# A nanobody against a Psychroflexus sporulation related domain-containing protein

How can a few flexible loops hold a surface that mixes greasy side chains with polar ones? Covering a phenylalanine releases water favorably, but covering an amide or a carboxylate has a cost unless a new partner takes the water's place. The site in this study, on a sporulation related domain-containing protein from Psychroflexus, posed both problems. Everything said here about binding, structures and outcomes alike, comes from computational prediction rather than measurement.

The target sequence, possibly one domain of the protein: MKFKLLTIVLIGFNFCFSQHKIEGEKLKLTEDLLNLKAELVKSYQLKSTYRIQLFSGSLDAAQVTENNYMDSELDYKGFIHYEAPNYKFWVGNFKTRLEADRAYLEIREFFPNALVFRPGR

The starting nanobody, 125 residues long: QVQLQESGGGLVQAGGSLRLSCAASGHTRSLKGMGWFRQAPGKEREFVGAISLKDGSTSYADSVKDRFTISRDNAKNTVYLEMNNLKPEDTAVYYCAAGPLNNNVKLLEELIQYWGQGTQVTVSS

Computed backbone of the complex, before any changes:
Amino acid sequence: MKFKLLTIVLIGFNFCFSQHKIEGEKLKLTEDLLNLKAELVKSYQLKSTYRIQLFSGSLDAAQVTENNYMDSELDYKGFIHYEAPNYKFWVGNFKTRLEADRAYLEIREFFPNALVFRPGR
Amino acid sequence: QVQLQESGGGLVQAGGSLRLSCAASGHTRSLKGMGWFRQAPGKEREFVGAISLKDGSTSYADSVKDRFTISRDNAKNTVYLEMNNLKPEDTAVYYCAAGPLNNNVKLLEELIQYWGQGTQVTVSS
């Protein structure tokens, strides 16, 4: 009984110091991960693209959206993309958010529910 | 932004007539189609009819065909629903709607860009 209680207290004391050390290392690791995430996000943004979604839902409605888009004389390439359970109509392939936002201002005059996003995951 | 404002709803006896109006204001140049949906108490909203703002072609739900007529003002910012030979089953809130049309001149609820506030039509027996 006393030996088990002493072991529990020693384990608890070491756990407390280990948790303090782990919290310090966790804080540094968290800072390192945030810096790495920031660097990865910068690199991904230089290599990845923004698109504009005009619709998400049924195939029939996505096809109507596509036909209306083709009639709009907008110059951005569009296509239907399936992500279960929805069919989506996407336009454009923009390297920067600024380019996407400029296109969005043009597109929203005809498609007020348009949404700028980054495909992923 | 486009705003749709309905008017003309009310109480009418069976066999009677009503004319609903829907005035569009704002950036209306981008509109492709306008029309009407209705929702009876306890039922899902259903398509009533639509008109193409490009060529004036129309379509109607089977339940209102030959009794209802959709027309457009020459100024092209107002759409009308002329309802004749009204029946108690026509009792509903009528919504003006605007959005793209399919090849059958039908508005799809998923694609409605703008809705009116709704106007009550009550047909008494």

Residues are numbered sequentially along each chain, not by an antibody scheme. Substitutions were always in the binder. A script chose them and applied them to the parent, the best design up to that point.

The site ran from the target's strand residue F55 and loop residues G57 and S58, along a helix bearing D60, A61, V64, T65, N68 and D71, to a helix end and loop spanning E109, F110, F111, P112 and N113. The binder's CDR3 supplied most of the starting contacts, with help from CDR1.

## CDR3 along the target's helix

The first variant combined P100G, L101N and E110K in CDR3, and its predicted effect was strongly negative. In the parent, the binder's P100 had rested against the target's V64 and N68, while L101 grazed V64. The binder's E110 had lain against F55 and A61 and hydrogen-bonded to both the side chain and backbone of S58. The variant could not be placed reliably on the target. Lysine cannot accept hydrogen bonds as a carboxylate does, and glycine loosens a loop that proline restrains, so either could have contributed.

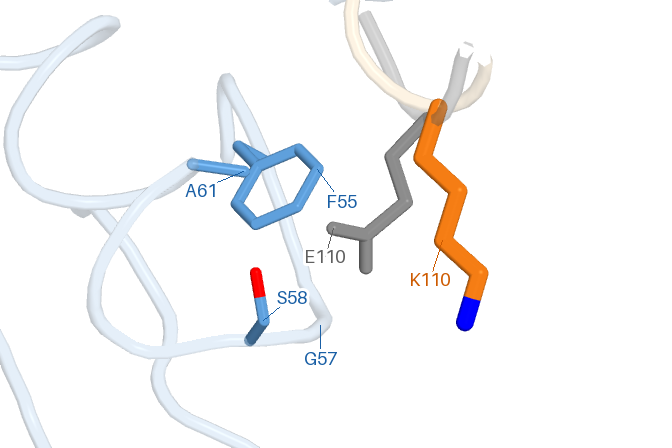
E110K, laid onto the parent's pose near the target's F55, G57, S58 and A61, with the old side chain gray, the new one orange and target residues blue. These views use one predicted model apiece and draw its polar contacts as dashes; the description keeps to bonds found in a majority of the models.

P100F, N102Y, L108V and Y114F, all in CDR3, were together disfavored by the calculation. The binder's F100 extended the proline's reach to the target's T65 and F111, Y102 gained a hydrogen bond to D60, and F114 still met P112. However, the shorter V108 lost hold of A61, and the binder's S30 and Q113 lost their hydrogen bonds to the backbone of the target's E109 and F110, respectively. The new contacts apparently did not compensate.

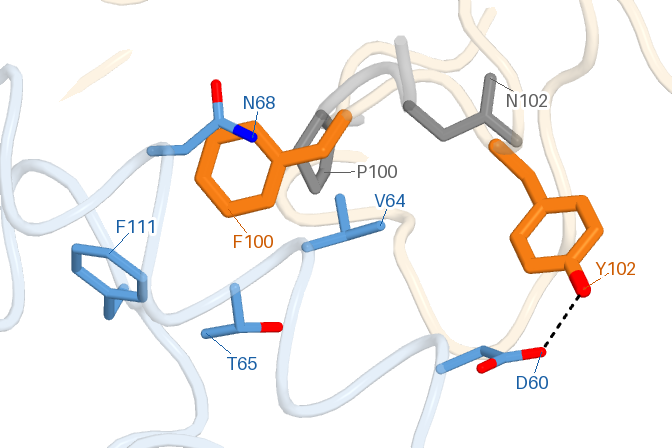
P100F and N102Y with the target's D60, V64, T65, N68 and F111.

## The stretch around the target's P112

A variant with S30P in CDR1 and L101S, L108M and Q113T in CDR3 was far inferior by the score. No dependable binding geometry emerged, leaving only the parent's contacts to reason from. Proline lacks the hydroxyl with which the binder's S30 could bond to the target's E109 backbone, and threonine may have been too short to reach the target's F110 backbone as Q113 had. The changes beside V64 and A61 could also have mattered.

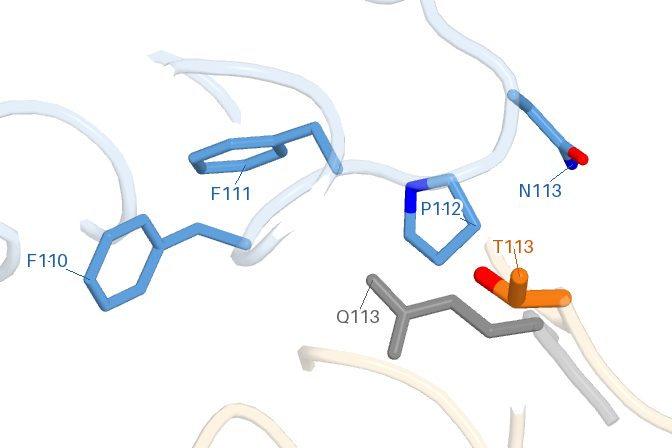
Q113T beside the target's F110, F111, P112 and N113.

For S30K, P100Y, L108F and Q113L, the predicted effect was negative. The binder's K30 and L113 kept touching the target but gave up the hydrogen bonds of the residues they replaced. Y100 traded the target's V64 for F111 and bonded to the F110 backbone, F108 moved from A61 to V64, and the binder's L101 gained a backbone hydrogen bond to N68. With gains and losses so mixed, the contacts singled out no cause.

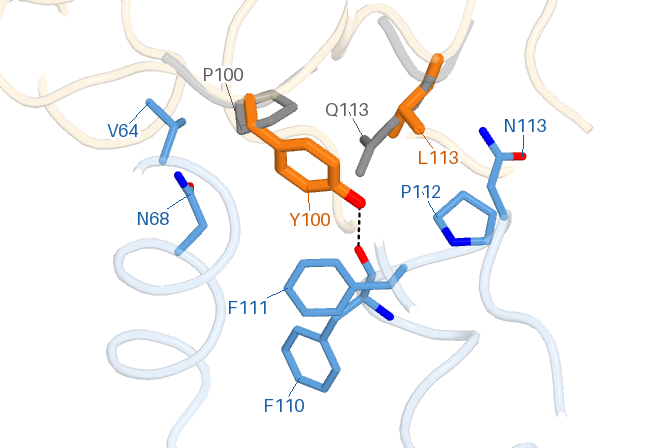
P100Y and Q113L with the target's V64, N68, F110, F111 and P112.

Q113Y alone was favored by the calculation, and this variant became the parent. The binder's glutamine had touched the target's P112 and bonded to the backbone of F110, whereas the tyrosine kept only the P112 contact. That hydrogen bond was evidently dispensable. Aromatic rings often sit well against proline, but the contacts did not establish why the design improved.

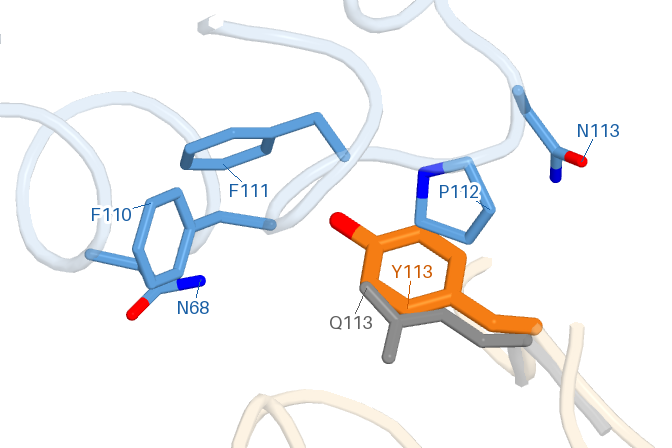
Q113Y near the target's N68, F110, F111 and P112.

## CDR1 and CDR3 across the site

S30L, L101K, L108E and E110S together were heavily disfavored by the calculation. The model found no trustworthy placement for the binder. The binder's L108 had been touching the target's D60 and A61, so a glutamate there may have met a like charge. The variant also removed the S30 hydroxyl near the target's E109, put a charge beside V64, and took away the carboxylate that faced S58.

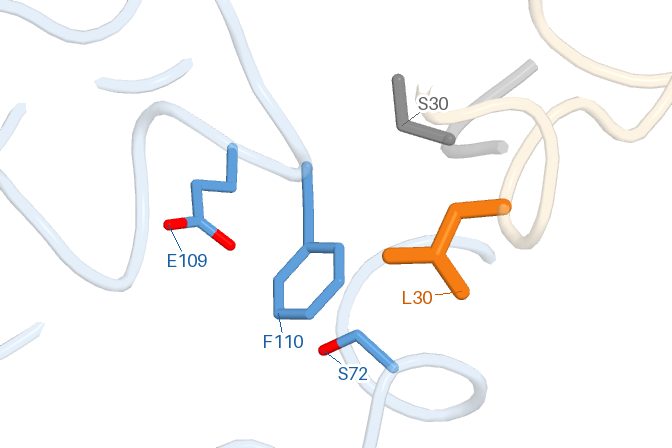
S30L near the target's S72, E109 and F110.

The combination of K32F in CDR1 with L101V and N102S in CDR3 was superior by the score and was carried forward. The binder's K32 had offered a hydrogen bond to the target's N68, whereas F32 nestled against N68, F110 and F111. V101 bonded to N68 through its backbone, and S102, like the asparagine before it, only brushed V64. The binder's R29 also reached the target's F110, and S30 now bonded to E109 backbone to backbone, although P100 let go of V64. Clustering three phenylalanines was an attractive explanation, but this variant could not separate the substitutions.

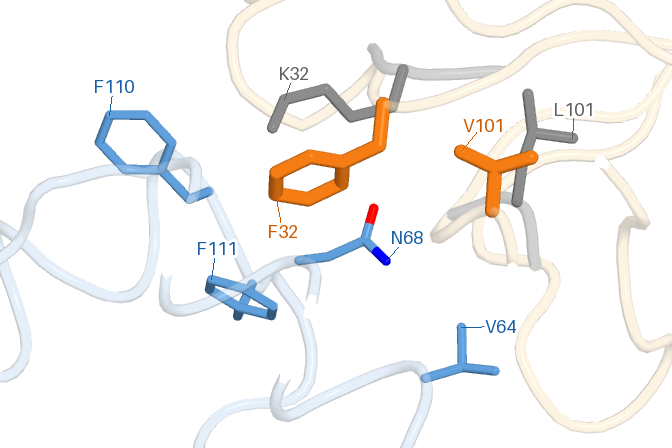
K32F and L101V with the target's V64, N68, F110 and F111.

## Binder positions 111 and 113

Y113W left the score essentially unchanged, and the parent stayed. By now the binder's Y113 touched the target's F111, P112 and N113. Tryptophan kept the first two, while the binder's R29 slipped off the target's F110. The larger ring seemed to find nothing more to cover.

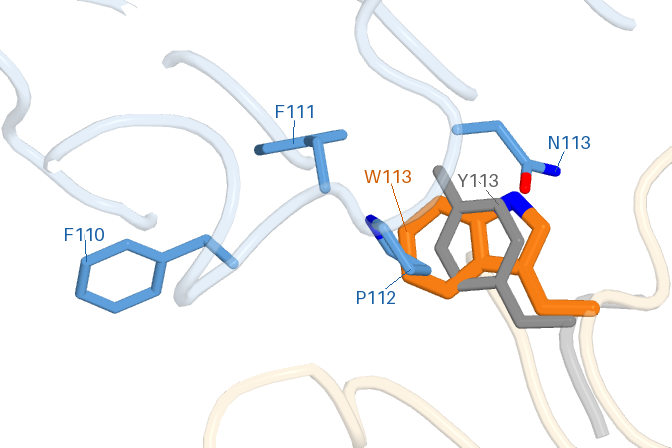
Y113W against the target's F110, F111, P112 and N113.

The predicted effect of L111I was neutral, so it was not kept. The binder's isoleucine met the same target residues as leucine, namely F55, A61 and V64, with only small adjustments elsewhere. This nonpolar patch appeared indifferent to where the side chain branched.

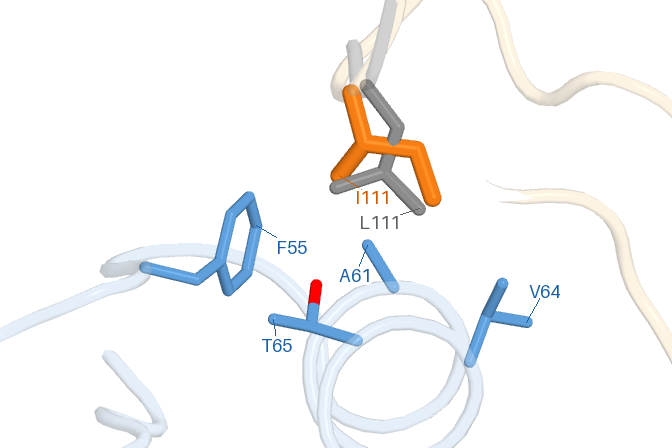
L111I with the target's F55, A61, V64 and T65.

Y113S was neither favored nor disfavored by the calculation, and the tyrosine remained. Serine touched only the target's P112. In CDR1, the binder's R29 lost the target's E109 and F110, and S30 lost its backbone bond to E109. The contacts did not explain why this cost so little, but a ring at binder position 113 was not required in this parent.

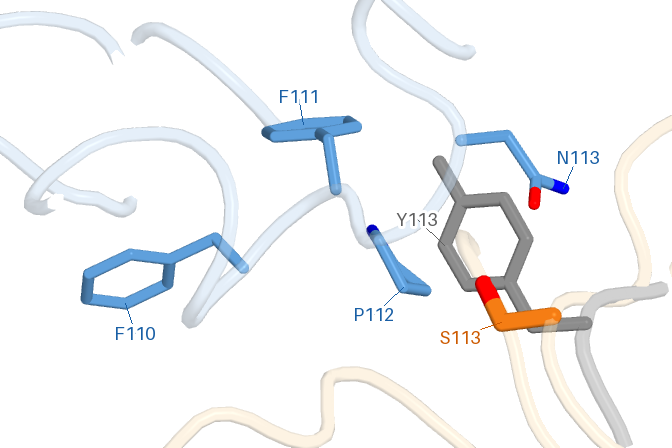
Y113S beside the target's F110, F111, P112 and N113.

## The loops around the target's N68

P100K, V101F and E110F in CDR3 had a large negative predicted effect. The modelled complex became too uncertain to interpret. In the parent, the binder's P100 and V101 had both engaged the target's N68, and the binder's E110 had bonded to S58. A phenylalanine side chain might suit neighboring F55, but it cannot reproduce those hydrogen bonds. This was the third variant to replace the glutamate and lose a credible pose, each time alongside other substitutions.

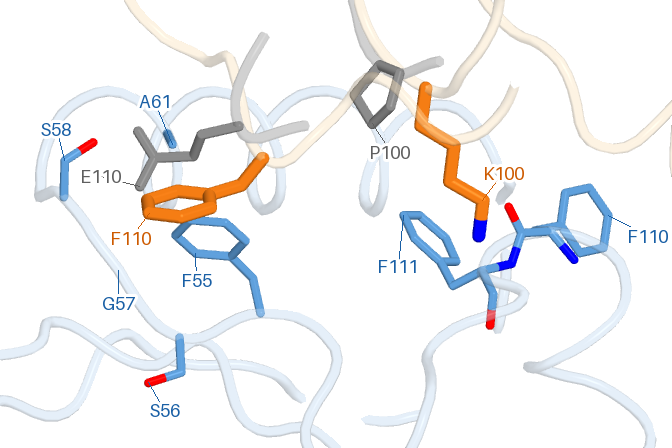
E110F and P100K, laid onto the parent's pose, with the target's F55, S58, A61, F110 and F111.

The variant carrying F32Y, P100V and S102V was markedly inferior by the score. The binder's V100 still met the target's N68, and V102 made firmer contact with V64. Y32, however, only skimmed the target's F110, where phenylalanine had engaged three residues, and R29 and S30 again lost contacts. The added hydroxyl may have been hard to accommodate, though losing the proline could also have reshaped CDR3.

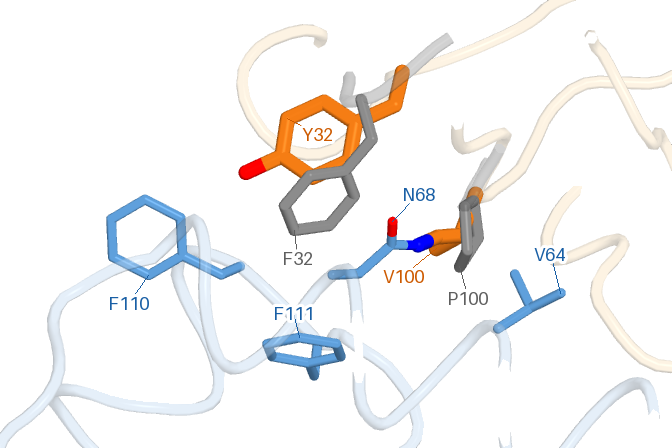
F32Y and P100V near the target's V64, N68, F110 and F111.

L111A made no appreciable difference to the score and was not adopted here. The binder's alanine kept the target's F55 but no longer reached A61 or V64. Meanwhile, the binder's L108 gained contact with D60 and its E110 settled closer against S58, which perhaps offset the lost bulk.

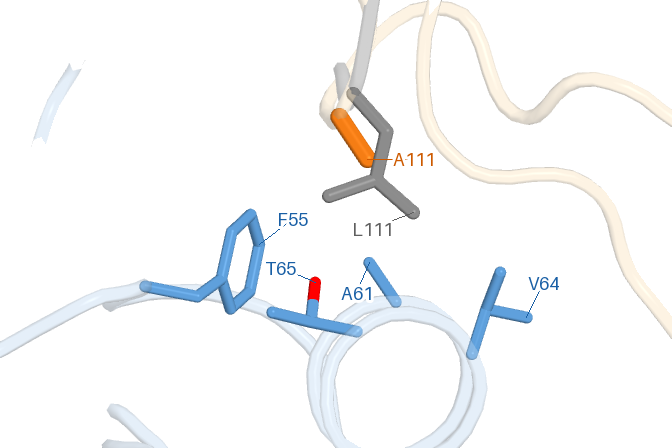
L111A with the target's F55, A61, V64 and T65.

S52R in CDR2, with N103Y and Y113N in CDR3, came out about level by the score, so the parent stood. The pose shifted. The binder's R52, at a position that had been out of contact, formed a salt bridge with the target's D71, and the binder's K54 switched its own salt bridge from D71 to E73. Neither new CDR3 residue held the target steadily, whereas asparagine 103 had grazed the target's N67 and tyrosine 113 had covered the P112 loop. The added charge pair brought no net gain in this combination.

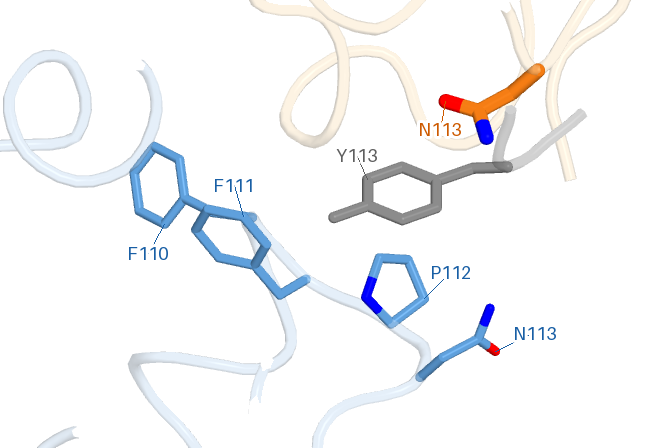
Y113N near the target's F110, F111, P112 and N113.

The calculation strongly disfavored F32A, V101Q and S102I together. The binder's A32 lost all of the ring's contacts, Q101 hardly reached the target's N68 and D71 in place of the earlier backbone hydrogen bond, and I102 found no lasting partner. The binder's K54 and Y113 also lost contacts with the target's D71 and F111, respectively. Giving up two holds on N68 at once was a likely cause.

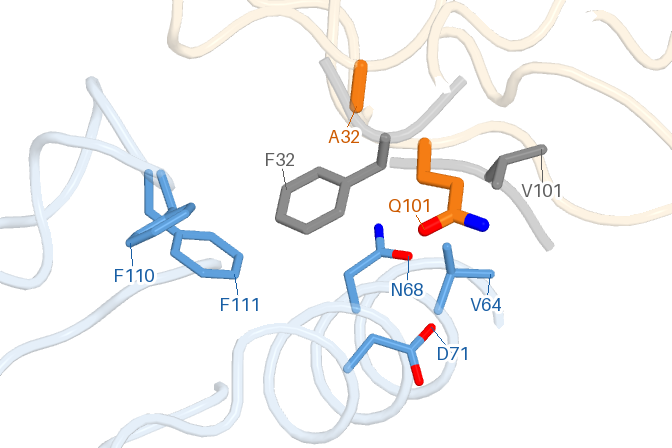
V101Q and F32A with the target's V64, N68, D71, F110 and F111.

F32K, a single return to the starting residue, had a negative predicted effect. The binder's lysine bonded to the backbone of the target's N68 but abandoned F110 and F111. R29 and S30 lost contacts too, despite a new hydrogen bond from the binder's H27 to the target's E109. Because similar R29 and S30 losses had been tolerated with Y113S, the missing ring was the likelier cause. This variant isolated the value of phenylalanine over lysine at position 32.

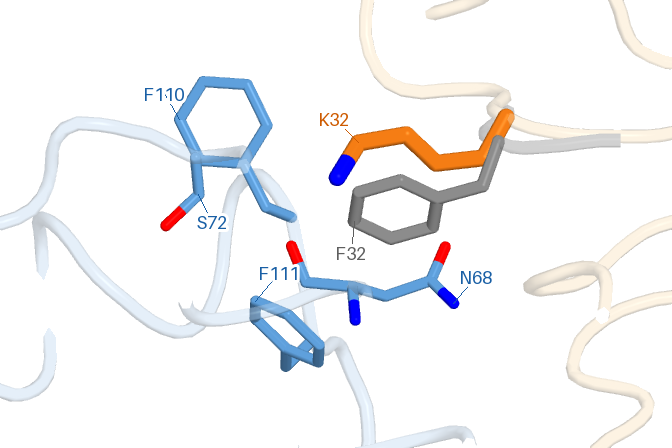
F32K near the target's N68, S72, F110 and F111.

## CDR3 over the target's F55 and A61

V105G, L108Y, L111A and Y113F were jointly favored by the calculation, and all four were kept. The binder's Y108 spread over the target's D60, A61 and V64, where leucine had touched only A61. A111 retained just F55, F113 lay against the target's F111 and P112, and position 105 stayed out of contact. The binder's E110 drew closer to G57 and S58, and P100 moved from N68 to V64. The tyrosine may have covered helix surface vacated by the smaller alanine, since L111A alone had been neutral, but no variant tested L108Y by itself.

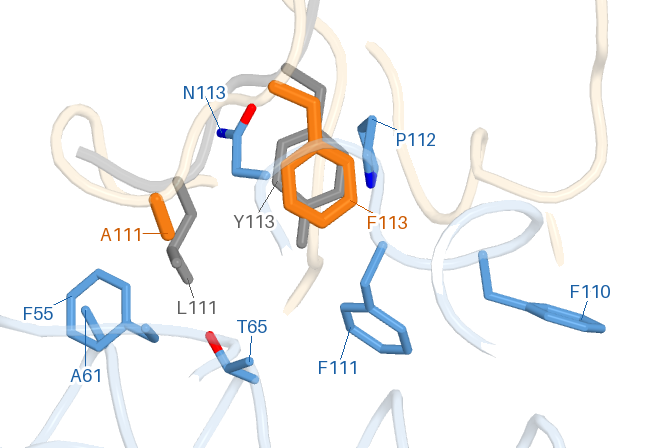
Y113F and L111A with the target's F55, A61, T65, F110, F111 and P112.

## What this target wants from a binder

That variant was the best overall, far superior to the start by the score and with a confidently predicted interface. It differed from the start by K32F, L101V, N102S, V105G, L108Y, L111A and Q113F.

Its sequence: QVQLQESGGGLVQAGGSLRLSCAASGHTRSLFGMGWFRQAPGKEREFVGAISLKDGSTSYADSVKDRFTISRDNAKNTVYLEMNNLKPEDTAVYYCAAGPVSNNGKLYEEAIFYWGQGTQVTVSS

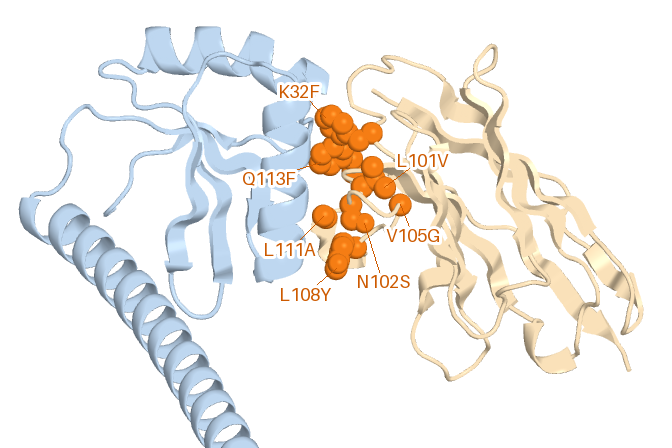
The whole final complex, with the target pale blue, the binder pale orange and the side chains that differ from the start as orange spheres.

The predictions favored phenylalanine at binder position 32, against the target's N68, F110 and F111. Lysine was inferior there, and tyrosine and alanine appeared only in strongly disfavored combinations. They also favored keeping the binder's E110, bonded to the target's S58, along with P100 on the helix and S30 near the target's F110. Every variant replacing one of those three was disfavored, although none changed it alone.

Around that core, the best model used a tyrosine at binder position 108 to cover the target's helix, the V101 backbone to bond to N68, and K54 to pair with D71. Binder position 111 accepted small or large aliphatic side chains. Position 113 preferred tyrosine to glutamine but later tolerated anything from serine to tryptophan.

The predictions argued against losing the carboxylate facing the target's S58, loosening or enlarging the binder's P100, and placing a lysine beside the target's paired phenylalanines. They gave no consistent reward for simply adding a hydrogen bond or salt bridge.